Biochemist: This site mixes exposed hydrophobic side chains with lysines and arginines, spread over helices and loops. How does an antibody Fv cover the greasy parts while satisfying the charges and the open backbone? The target is a site-specific integrase from an unclassified Endozoicomonas, possibly just one domain.

Target sequence: MPSPFMTEVRNTLRVRRYSYKTEQSYCYWIKYFIRYQNMKHPKNLGPDHVRQFLTYLAVQRRVATSTQNQALNALNFLYKQVLGRTLGDVSNLVRAKKPTRIPVVFERHEINAIFTVISRY

Starting Fv: VH: QVQLVESGGGVVQPGRSLRLSCAASGFTISKSTMHWIRQSPGKGLEWVAIIYSDMDFKYYADSVKGRFTISRDNSKNTLYLQMNSLRAEDTAVYYCAKDLDGDAIFPYGMDVWGQGTTVTVSS VL: DIQMTQSPSTLSTSVGDRVTITCRASQSISNMLAWYQQKPGKAPKLLIYKASTLQSGVPSRFSGSGSGTEFTLTISSLQPDDFATYYCQQSDNGLTFGQGTKLEIK

The predicted pose of the binder on its target:
Amino acid sequence: MPSPFMTEVRNTLRVRRYSYKTEQSYCYWIKYFIRYQNMKHPKNLGPDHVRQFLTYLAVQRRVATSTQNQALNALNFLYKQVLGRTLGDVSNLVRAKKPTRIPVVFERHEINAIFTVISRY
Amino acid sequence: QVQLVESGGGVVQPGRSLRLSCAASGFTISKSTMHWIRQSPGKGLEWVAIIYSDMDFKYYADSVKGRFTISRDNSKNTLYLQMNSLRAEDTAVYYCAKDLDGDAIFPYGMDVWGQGTTVTVSS
Amino acid sequence: DIQMTQSPSTLSTSVGDRVTITCRASQSISNMLAWYQQKPGKAPKLLIYKASTLQSGVPSRFSGSGSGTEFTLTISSLQPDDFATYYCQQSDNGLTFGQGTKLEIK
Repeated sequence: MPSPFMTEVRNTLRVRRYSYKTEQSYCYWIKYFIRYQNMKHPKNLGPDHVRQFLTYLAVQRRVATSTQNQALNALNFLYKQVLGRTLGDVSNLVRAKKPTRIPVVFERHEINAIFTVISRY
Repeated sequence: QVQLVESGGGVVQPGRSLRLSCAASGFTISKSTMHWIRQSPGKGLEWVAIIYSDMDFKYYADSVKGRFTISRDNSKNTLYLQMNSLRAEDTAVYYCAKDLDGDAIFPYGMDVWGQGTTVTVSS
Repeated sequence: DIQMTQSPSTLSTSVGDRVTITCRASQSISNMLAWYQQKPGKAPKLLIYKASTLQSGVPSRFSGSGSGTEFTLTISSLQPDDFATYYCQQSDNGLTFGQGTKLEIK
């Protein structure tokens, strides 16, 4: 029932004594990244694919910078600790804008996505 | 008692449309990775489409991209394949299938298949 | 696209024989390989996933081995119920099936 790959990810997090909250967050971002990649195993992907995904989060999903950094941290963990290689340079990343004091009007689906991520701790 | 039942196949002319249905019982379709697979004498088994459980990621084989749409109705526990602009090479038995992967990330193997529904595209 | 080539295309054999079917990938697929059995008029049935993990309810006479580009399905002692067509399927990059191996009575 559980994915063999996600079992390895969870076991690696637990052996390295990550908190349960961090485990939940990293598993969320790792699964999201893999689903984004159209049935490609992460071992066959590299910095360009990570950059594309993080850019998608910033541009199309309009996530905050802190959320984009959470995703990057999860993917750095995936490649370094689970796949045994450094992710490398993800320069040229379109960074999410930090909120300023300017009011922002989100689309309804963007608001729901933001609240779903926040509400999961 | 896990079961998948396809319906909606038939004989149609090229350029027409059909909608296939796949009714699921014994498990929740919205929590599973689901596939459409087709089988023909000329091309054997060919993957057609995937829909992931937790997000609206959908992917298609190049041969059907732009013409076919995979979707689901969670209230009816039913998967669909909308097939537009049908061609002779789309003639096949169409199966819906459930992937074994409970985390819904990428396929590992399809552990539940329907019986298939036949689509024939001919003039 | 990853091409999956099975050999032989047809195998004539007898009850009790040890049977080996080979699947070759055009590039490395690690262990991301499944084996299916299909009888006429029926859907494929999953036998093995991850190259060597036996699906629940599949007889232990079935086994899988290999990694990278070369994989085998072995039936240790063929039973009458085992005459069918066998397919391999990769899922390392996309999803591609082999052309099948038909196992016939000699």

Structural biologist: All structures and outcomes here are computed, and none is backed by experiment. Numbering runs sequentially along each chain. I call antibody residues heavy or light, and the rest belong to the target.

Biochemist: What does light Gly94 to Leu do?

Structural biologist: It is predicted to weaken binding greatly. The glycine makes a backbone hydrogen bond with target Met39, and with leucine no reliable complex emerges. There may be no room for a bulky side chain.

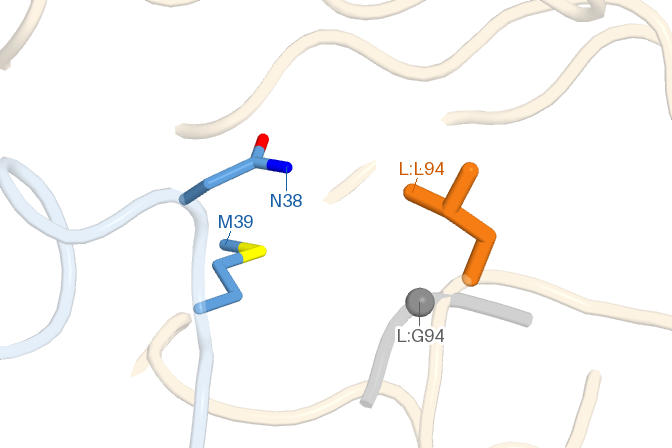
Light Gly94 to Leu beside target Asn38 and Met39, with the old side chain gray, the new one orange and target residues blue. The close-ups each come from a single predicted structure, whose polar contacts are dashed; the discussion ignores those that don't recur across predictions.

Biochemist: And heavy Phe57 to Asn?

Structural biologist: That scores far below the start. The ring lies against target Tyr32, Arg35 and Tyr36, while the mutant has no dependable placement. A small amide probably cannot replace that broad surface.

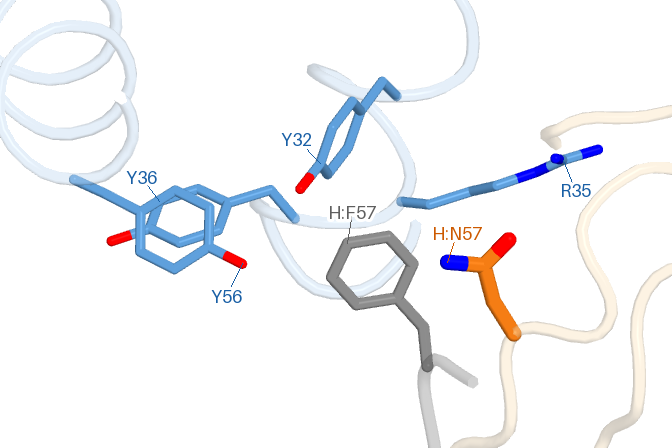
Heavy Phe57 to Asn, with target Tyr32, Arg35 and Tyr36.

Biochemist: What about heavy Tyr108 to Arg?

Structural biologist: Predicted binding weakens. Arginine still touches target Pro4 but loses tyrosine's hydrogen bond to the Phe5 backbone. Heavy Asp103 also loses contacts, including its salt bridge to target Arg10, so the disturbance seems to spread along the loop.

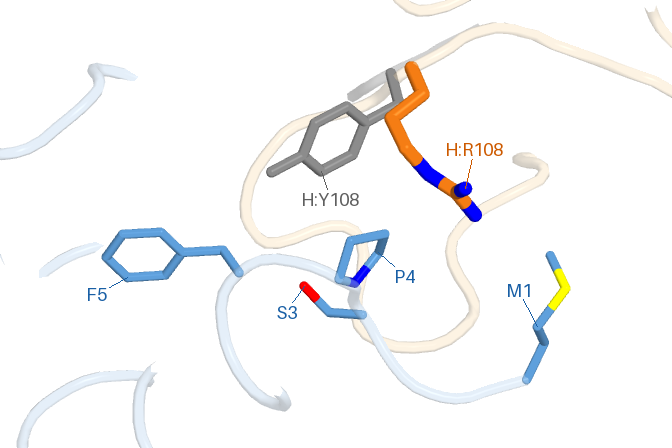
Heavy Tyr108 to Arg, near target Pro4 and Phe5.

Biochemist: Suppose we pair heavy Tyr108 to Asp with light Asp92 to Tyr?

Structural biologist: The pair scores far below the start. Light Asp92 originally bonds with target His41, Lys43 and Asn44, so two separate patches change at once. The resulting pose is too uncertain to blame either mutation.

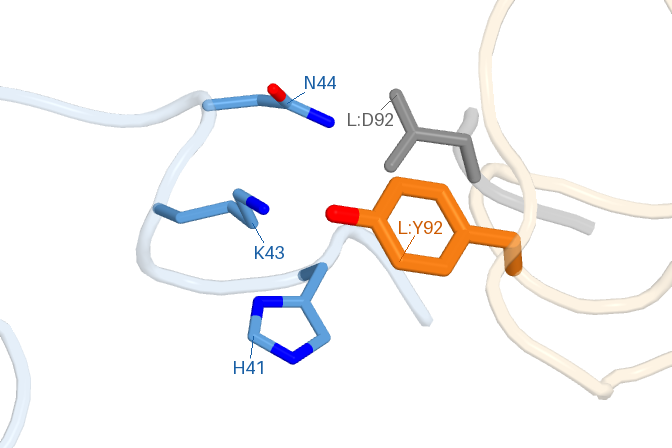
Light Asp92 to Tyr, with target His41, Lys43 and Asn44.

Biochemist: How about heavy Phe106 to Leu with heavy Tyr108 to Arg?

Structural biologist: This is predicted to weaken binding. Leucine keeps target His41 but trades Phe5 and Ile34 for Lys40, and arginine again misses the Phe5 backbone. Arginine is unfavorable alone, so leucine's share is unclear.

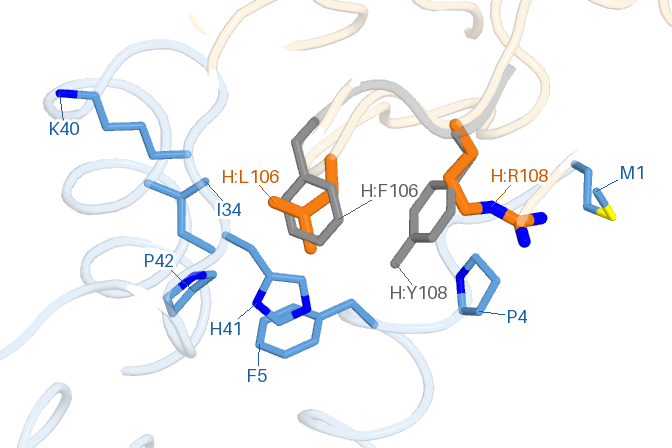
Heavy Phe106 to Leu and Tyr108 to Arg, among target Pro4, Phe5, Ile34, Lys40 and His41.

Biochemist: And light Ser30 to Asp with light Met32 to Tyr?

Structural biologist: It scores below the start. Aspartate gains a salt bridge to target Lys43, and tyrosine a hydrogen bond to His41. However, heavy Phe106 and Tyr108 both lose their hold on target Phe5, which may outweigh the new polar bonds.

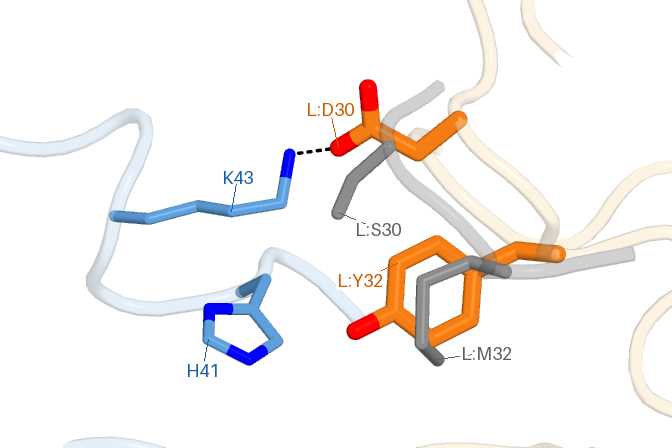
Light Ser30 to Asp and Met32 to Tyr, beside target His41 and Lys43.

Biochemist: What happens with heavy Phe57 to Trp plus heavy Asp103 to Tyr?

Structural biologist: Predicted binding falls sharply, and no trustworthy pose remains. The aspartate pairs with target Arg10 and Lys31 and bonds to the Ser3 backbone. Losing its charge could be responsible, as could crowding by either larger ring.

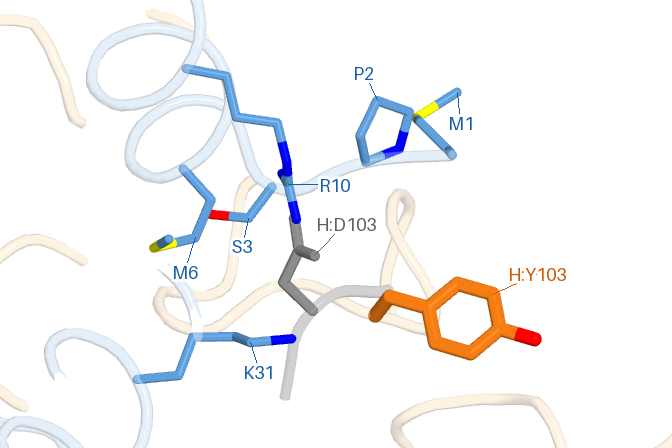
Heavy Asp103 to Tyr, with target Ser3, Arg10 and Lys31.

Biochemist: What about heavy Ile105 to Val?

Structural biologist: It scores above the start and becomes the current lead. One carbon smaller, valine keeps target Met6, Lys31 and Ile34 while giving up Ser3 and Phe5. It may fit more easily, but the contacts alone don't explain the gain.

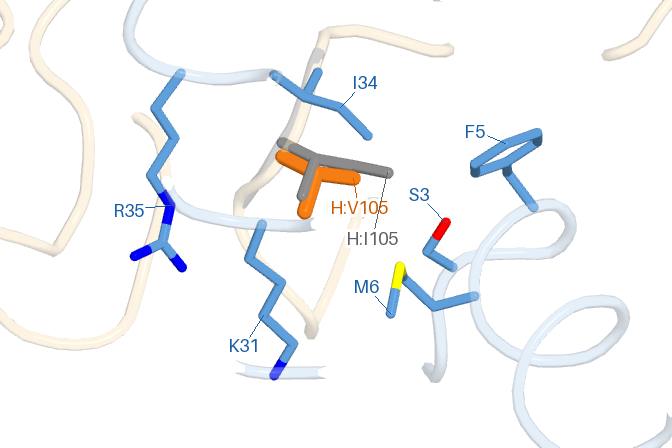
Heavy Ile105 to Val, among target Phe5, Met6, Lys31 and Ile34.

Biochemist: On that lead, what does light Asp92 to Ala do?

Structural biologist: It is predicted to weaken binding substantially. The hydrogen bonds to target Asn44 and the His41 backbone disappear, and alanine only grazes that loop. A methyl group seems too short to engage it.

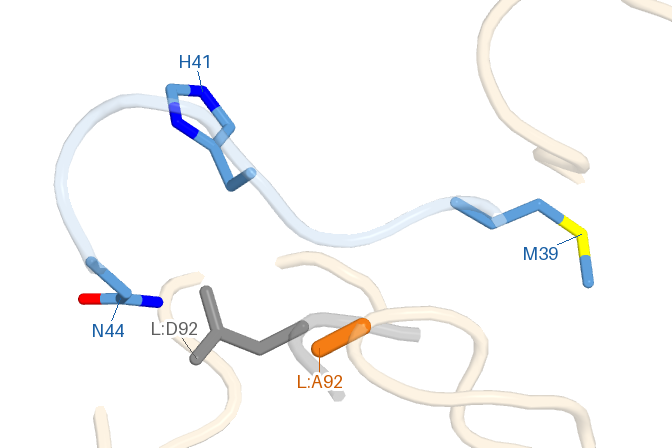
Light Asp92 to Ala, near target Met39, His41 and Asn44.

Biochemist: And heavy Tyr59 to Ile with heavy Phe106 to Leu?

Structural biologist: Together they are predicted to strengthen binding, and both join the current lead. Isoleucine keeps target Asn38 but gives up hydrogen bonds to the Arg35 and Tyr36 backbones. Leucine retains Phe5, Ile34 and His41, exchanging Pro42 for Met39. Heavy Tyr52 takes over bonding to the target Arg35 backbone, perhaps compensating. Neither mutation can be credited separately.

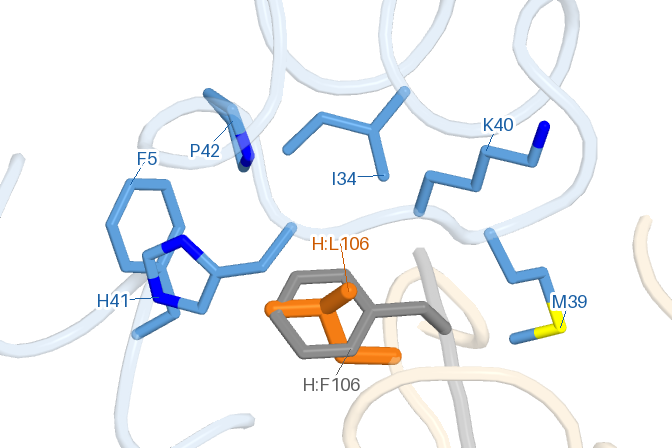
Heavy Phe106 to Leu, among target Phe5, Ile34, Met39 and His41.

Biochemist: How does light Asp92 to Ala fare in this background?

Structural biologist: It scores far below the current lead. Here it removes a salt bridge to target Lys43 and a hydrogen bond to Asn44. Light Ser30 picks up a bond to that lysine, apparently too little to compensate.

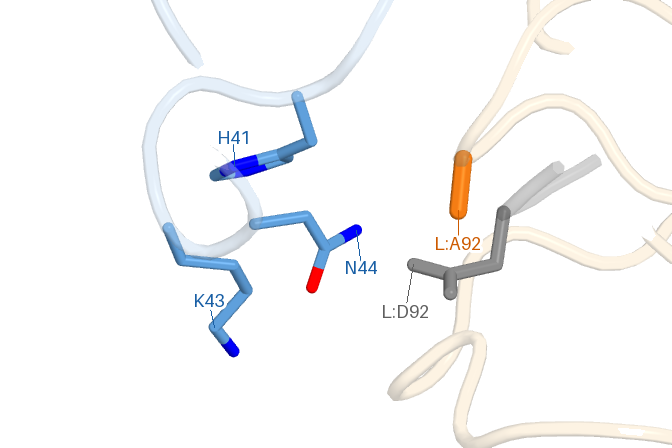
Light Asp92 to Ala, with target His41, Lys43 and Asn44.

Biochemist: What about heavy Val105 to Ile with heavy Tyr108 to His?

Structural biologist: Modelled binding is much weaker. Isoleucine adds contact with target Met6, but histidine loses the bond to the Phe5 backbone, and the antibody shifts. Histidine may lack tyrosine's reach, though this design also undoes the favorable valine.

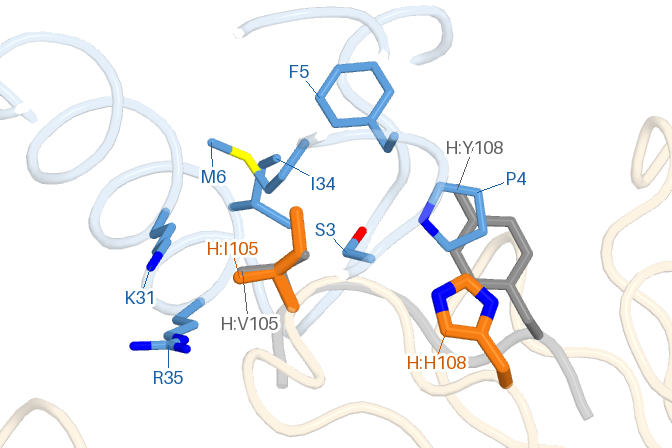
Heavy Val105 to Ile and Tyr108 to His, near target Pro4, Phe5, Met6 and Ile34.

Biochemist: And heavy Phe57 to Asn with light Ser30 to Gly?

Structural biologist: That design scores far below the current lead. Asparagine keeps contact with target Arg35 and adds a hydrogen bond, while glycine lets go of Lys43 and the antibody sits differently. Losing the ring is a plausible cause, given asparagine's earlier result alone.

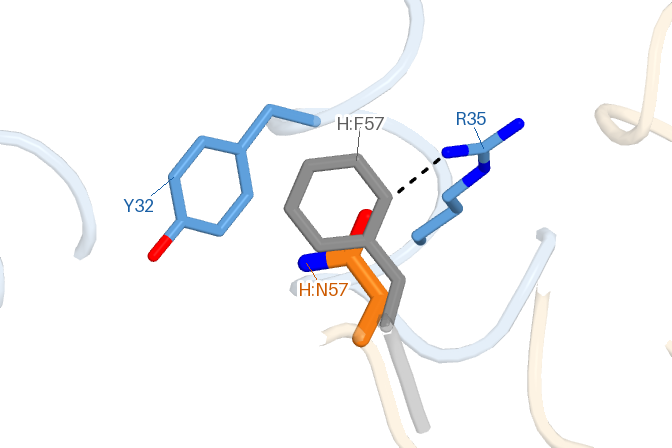
Heavy Phe57 to Asn beside target Tyr32 and Arg35, with the old binder laid onto the new pose.

Biochemist: What does heavy Asp101 to Gln do?

Structural biologist: It is predicted to strengthen binding and is carried forward. Glutamine keeps the hydrogen bond to target Ser3 and also reaches Pro4. A longer, neutral side chain may suit this uncharged stretch. Other contacts rearrange too, with heavy Asp54 gaining a salt bridge to target Lys31.

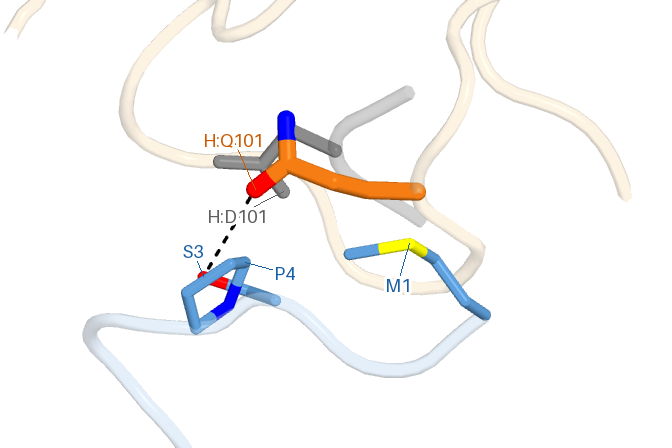
Heavy Asp101 to Gln, with target Met1, Ser3 and Pro4.

Biochemist: And heavy Gln101 to Gly?

Structural biologist: Expected binding drops steeply. Glycine loses target Ser3 and Pro4 and merely brushes Met1, while heavy Leu100 loses its backbone bond to that methionine. Added loop flexibility may compound the missing side chain.

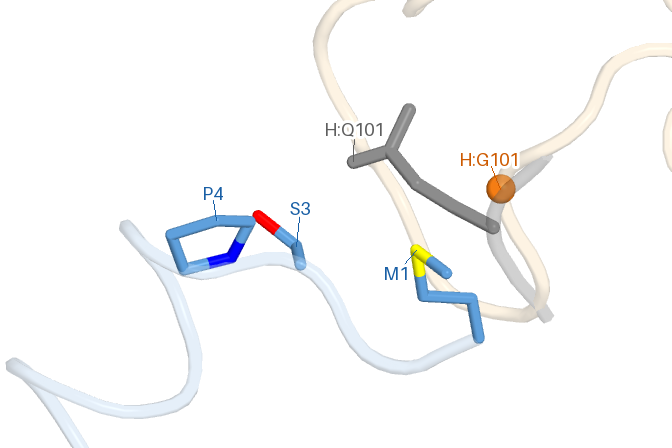
Heavy Gln101 to Gly, beside target Met1, Ser3 and Pro4.

Biochemist: How about heavy Asp103 to Gly?

Structural biologist: It scores far below the current lead. The salt bridge to target Arg10 and the bond to the Ser3 backbone vanish, leaving only a faint touch on Arg35. Heavy Leu100 and Gly102 also lose backbone bonds to target Met1, suggesting that the aspartate positions the surrounding loop.

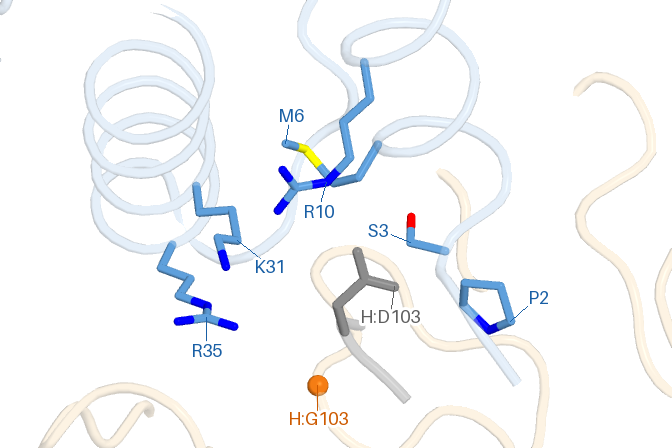
Heavy Asp103 to Gly, with target Ser3, Arg10 and Arg35.

Biochemist: What does light Asp92 to Tyr do by itself?

Structural biologist: Predicted binding is essentially unchanged, so the current lead keeps aspartate. Tyrosine loses the salt bridge to target Lys43 and the hydrogen bond to Asn44, but preserves the His41 backbone bond and rests against His41 and Asn44. Packing can apparently replace charge here, whereas alanine supplies little of either.

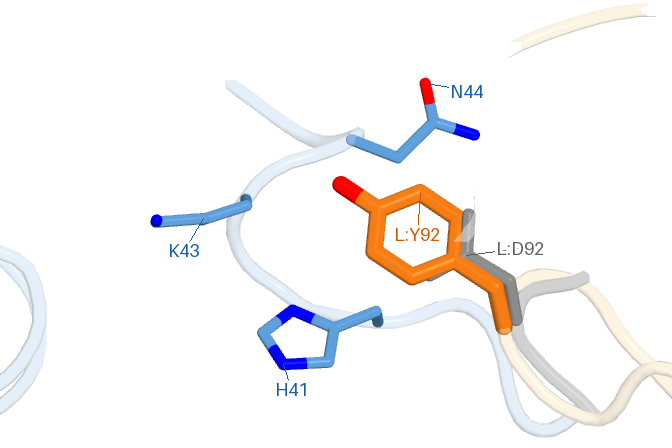
Light Asp92 to Tyr, beside target His41, Lys43 and Asn44.

Biochemist: Which design comes out best overall?

Structural biologist: The one with heavy Tyr59 to Ile, Asp101 to Gln, Ile105 to Val and Phe106 to Leu, and an unchanged light chain. It scores far above the start, with a confidently predicted interface.

Its sequence: VH: QVQLVESGGGVVQPGRSLRLSCAASGFTISKSTMHWIRQSPGKGLEWVAIIYSDMDFKIYADSVKGRFTISRDNSKNTLYLQMNSLRAEDTAVYYCAKDLQGDAVLPYGMDVWGQGTTVTVSS VL: DIQMTQSPSTLSTSVGDRVTITCRASQSISNMLAWYQQKPGKAPKLLIYKASTLQSGVPSRFSGSGSGTEFTLTISSLQPDDFATYYCQQSDNGLTFGQGTKLEIK

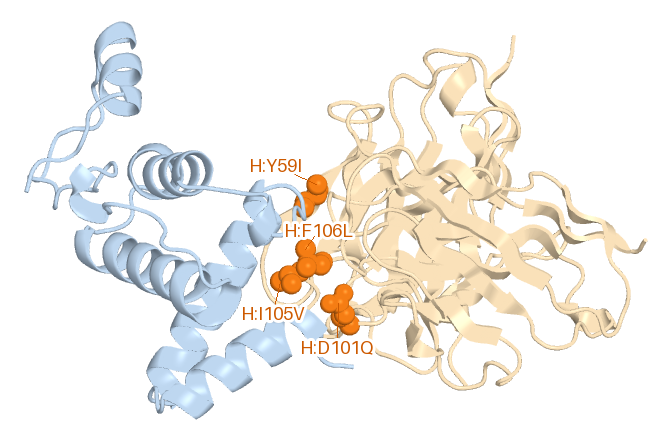
The whole final complex, with the target pale blue, the binder pale orange and side chains that differ from the start as orange spheres.

Biochemist: So what does this target want from a binder?

Structural biologist: The predictions favor a heavy CDR3 loop that holds the target's N-terminal stretch through polar side chains: glutamine at heavy 101 for target Ser3 and Pro4, aspartate at heavy 103 for Ser3 and Arg10, and tyrosine at heavy 108 for the Phe5 backbone.

For packing, they favor compact valine at heavy 105 against target Phe5, Met6, Lys31 and Ile34, and phenylalanine at heavy 57 over Tyr32, Arg35 and Tyr36. Aliphatic heavy Ile59 and Leu106 are supported as a pair. Along target Met39 to Asn44, they favor glycine at light 94 and enough side chain at light 92 to engage, either aspartate or tyrosine.

They disfavor glycine at heavy 101 or 103, asparagine at heavy 57, arginine at heavy 108, alanine at light 92 and leucine at light 94. They also caution against adding peripheral polar bonds at the expense of existing contacts around target Phe5.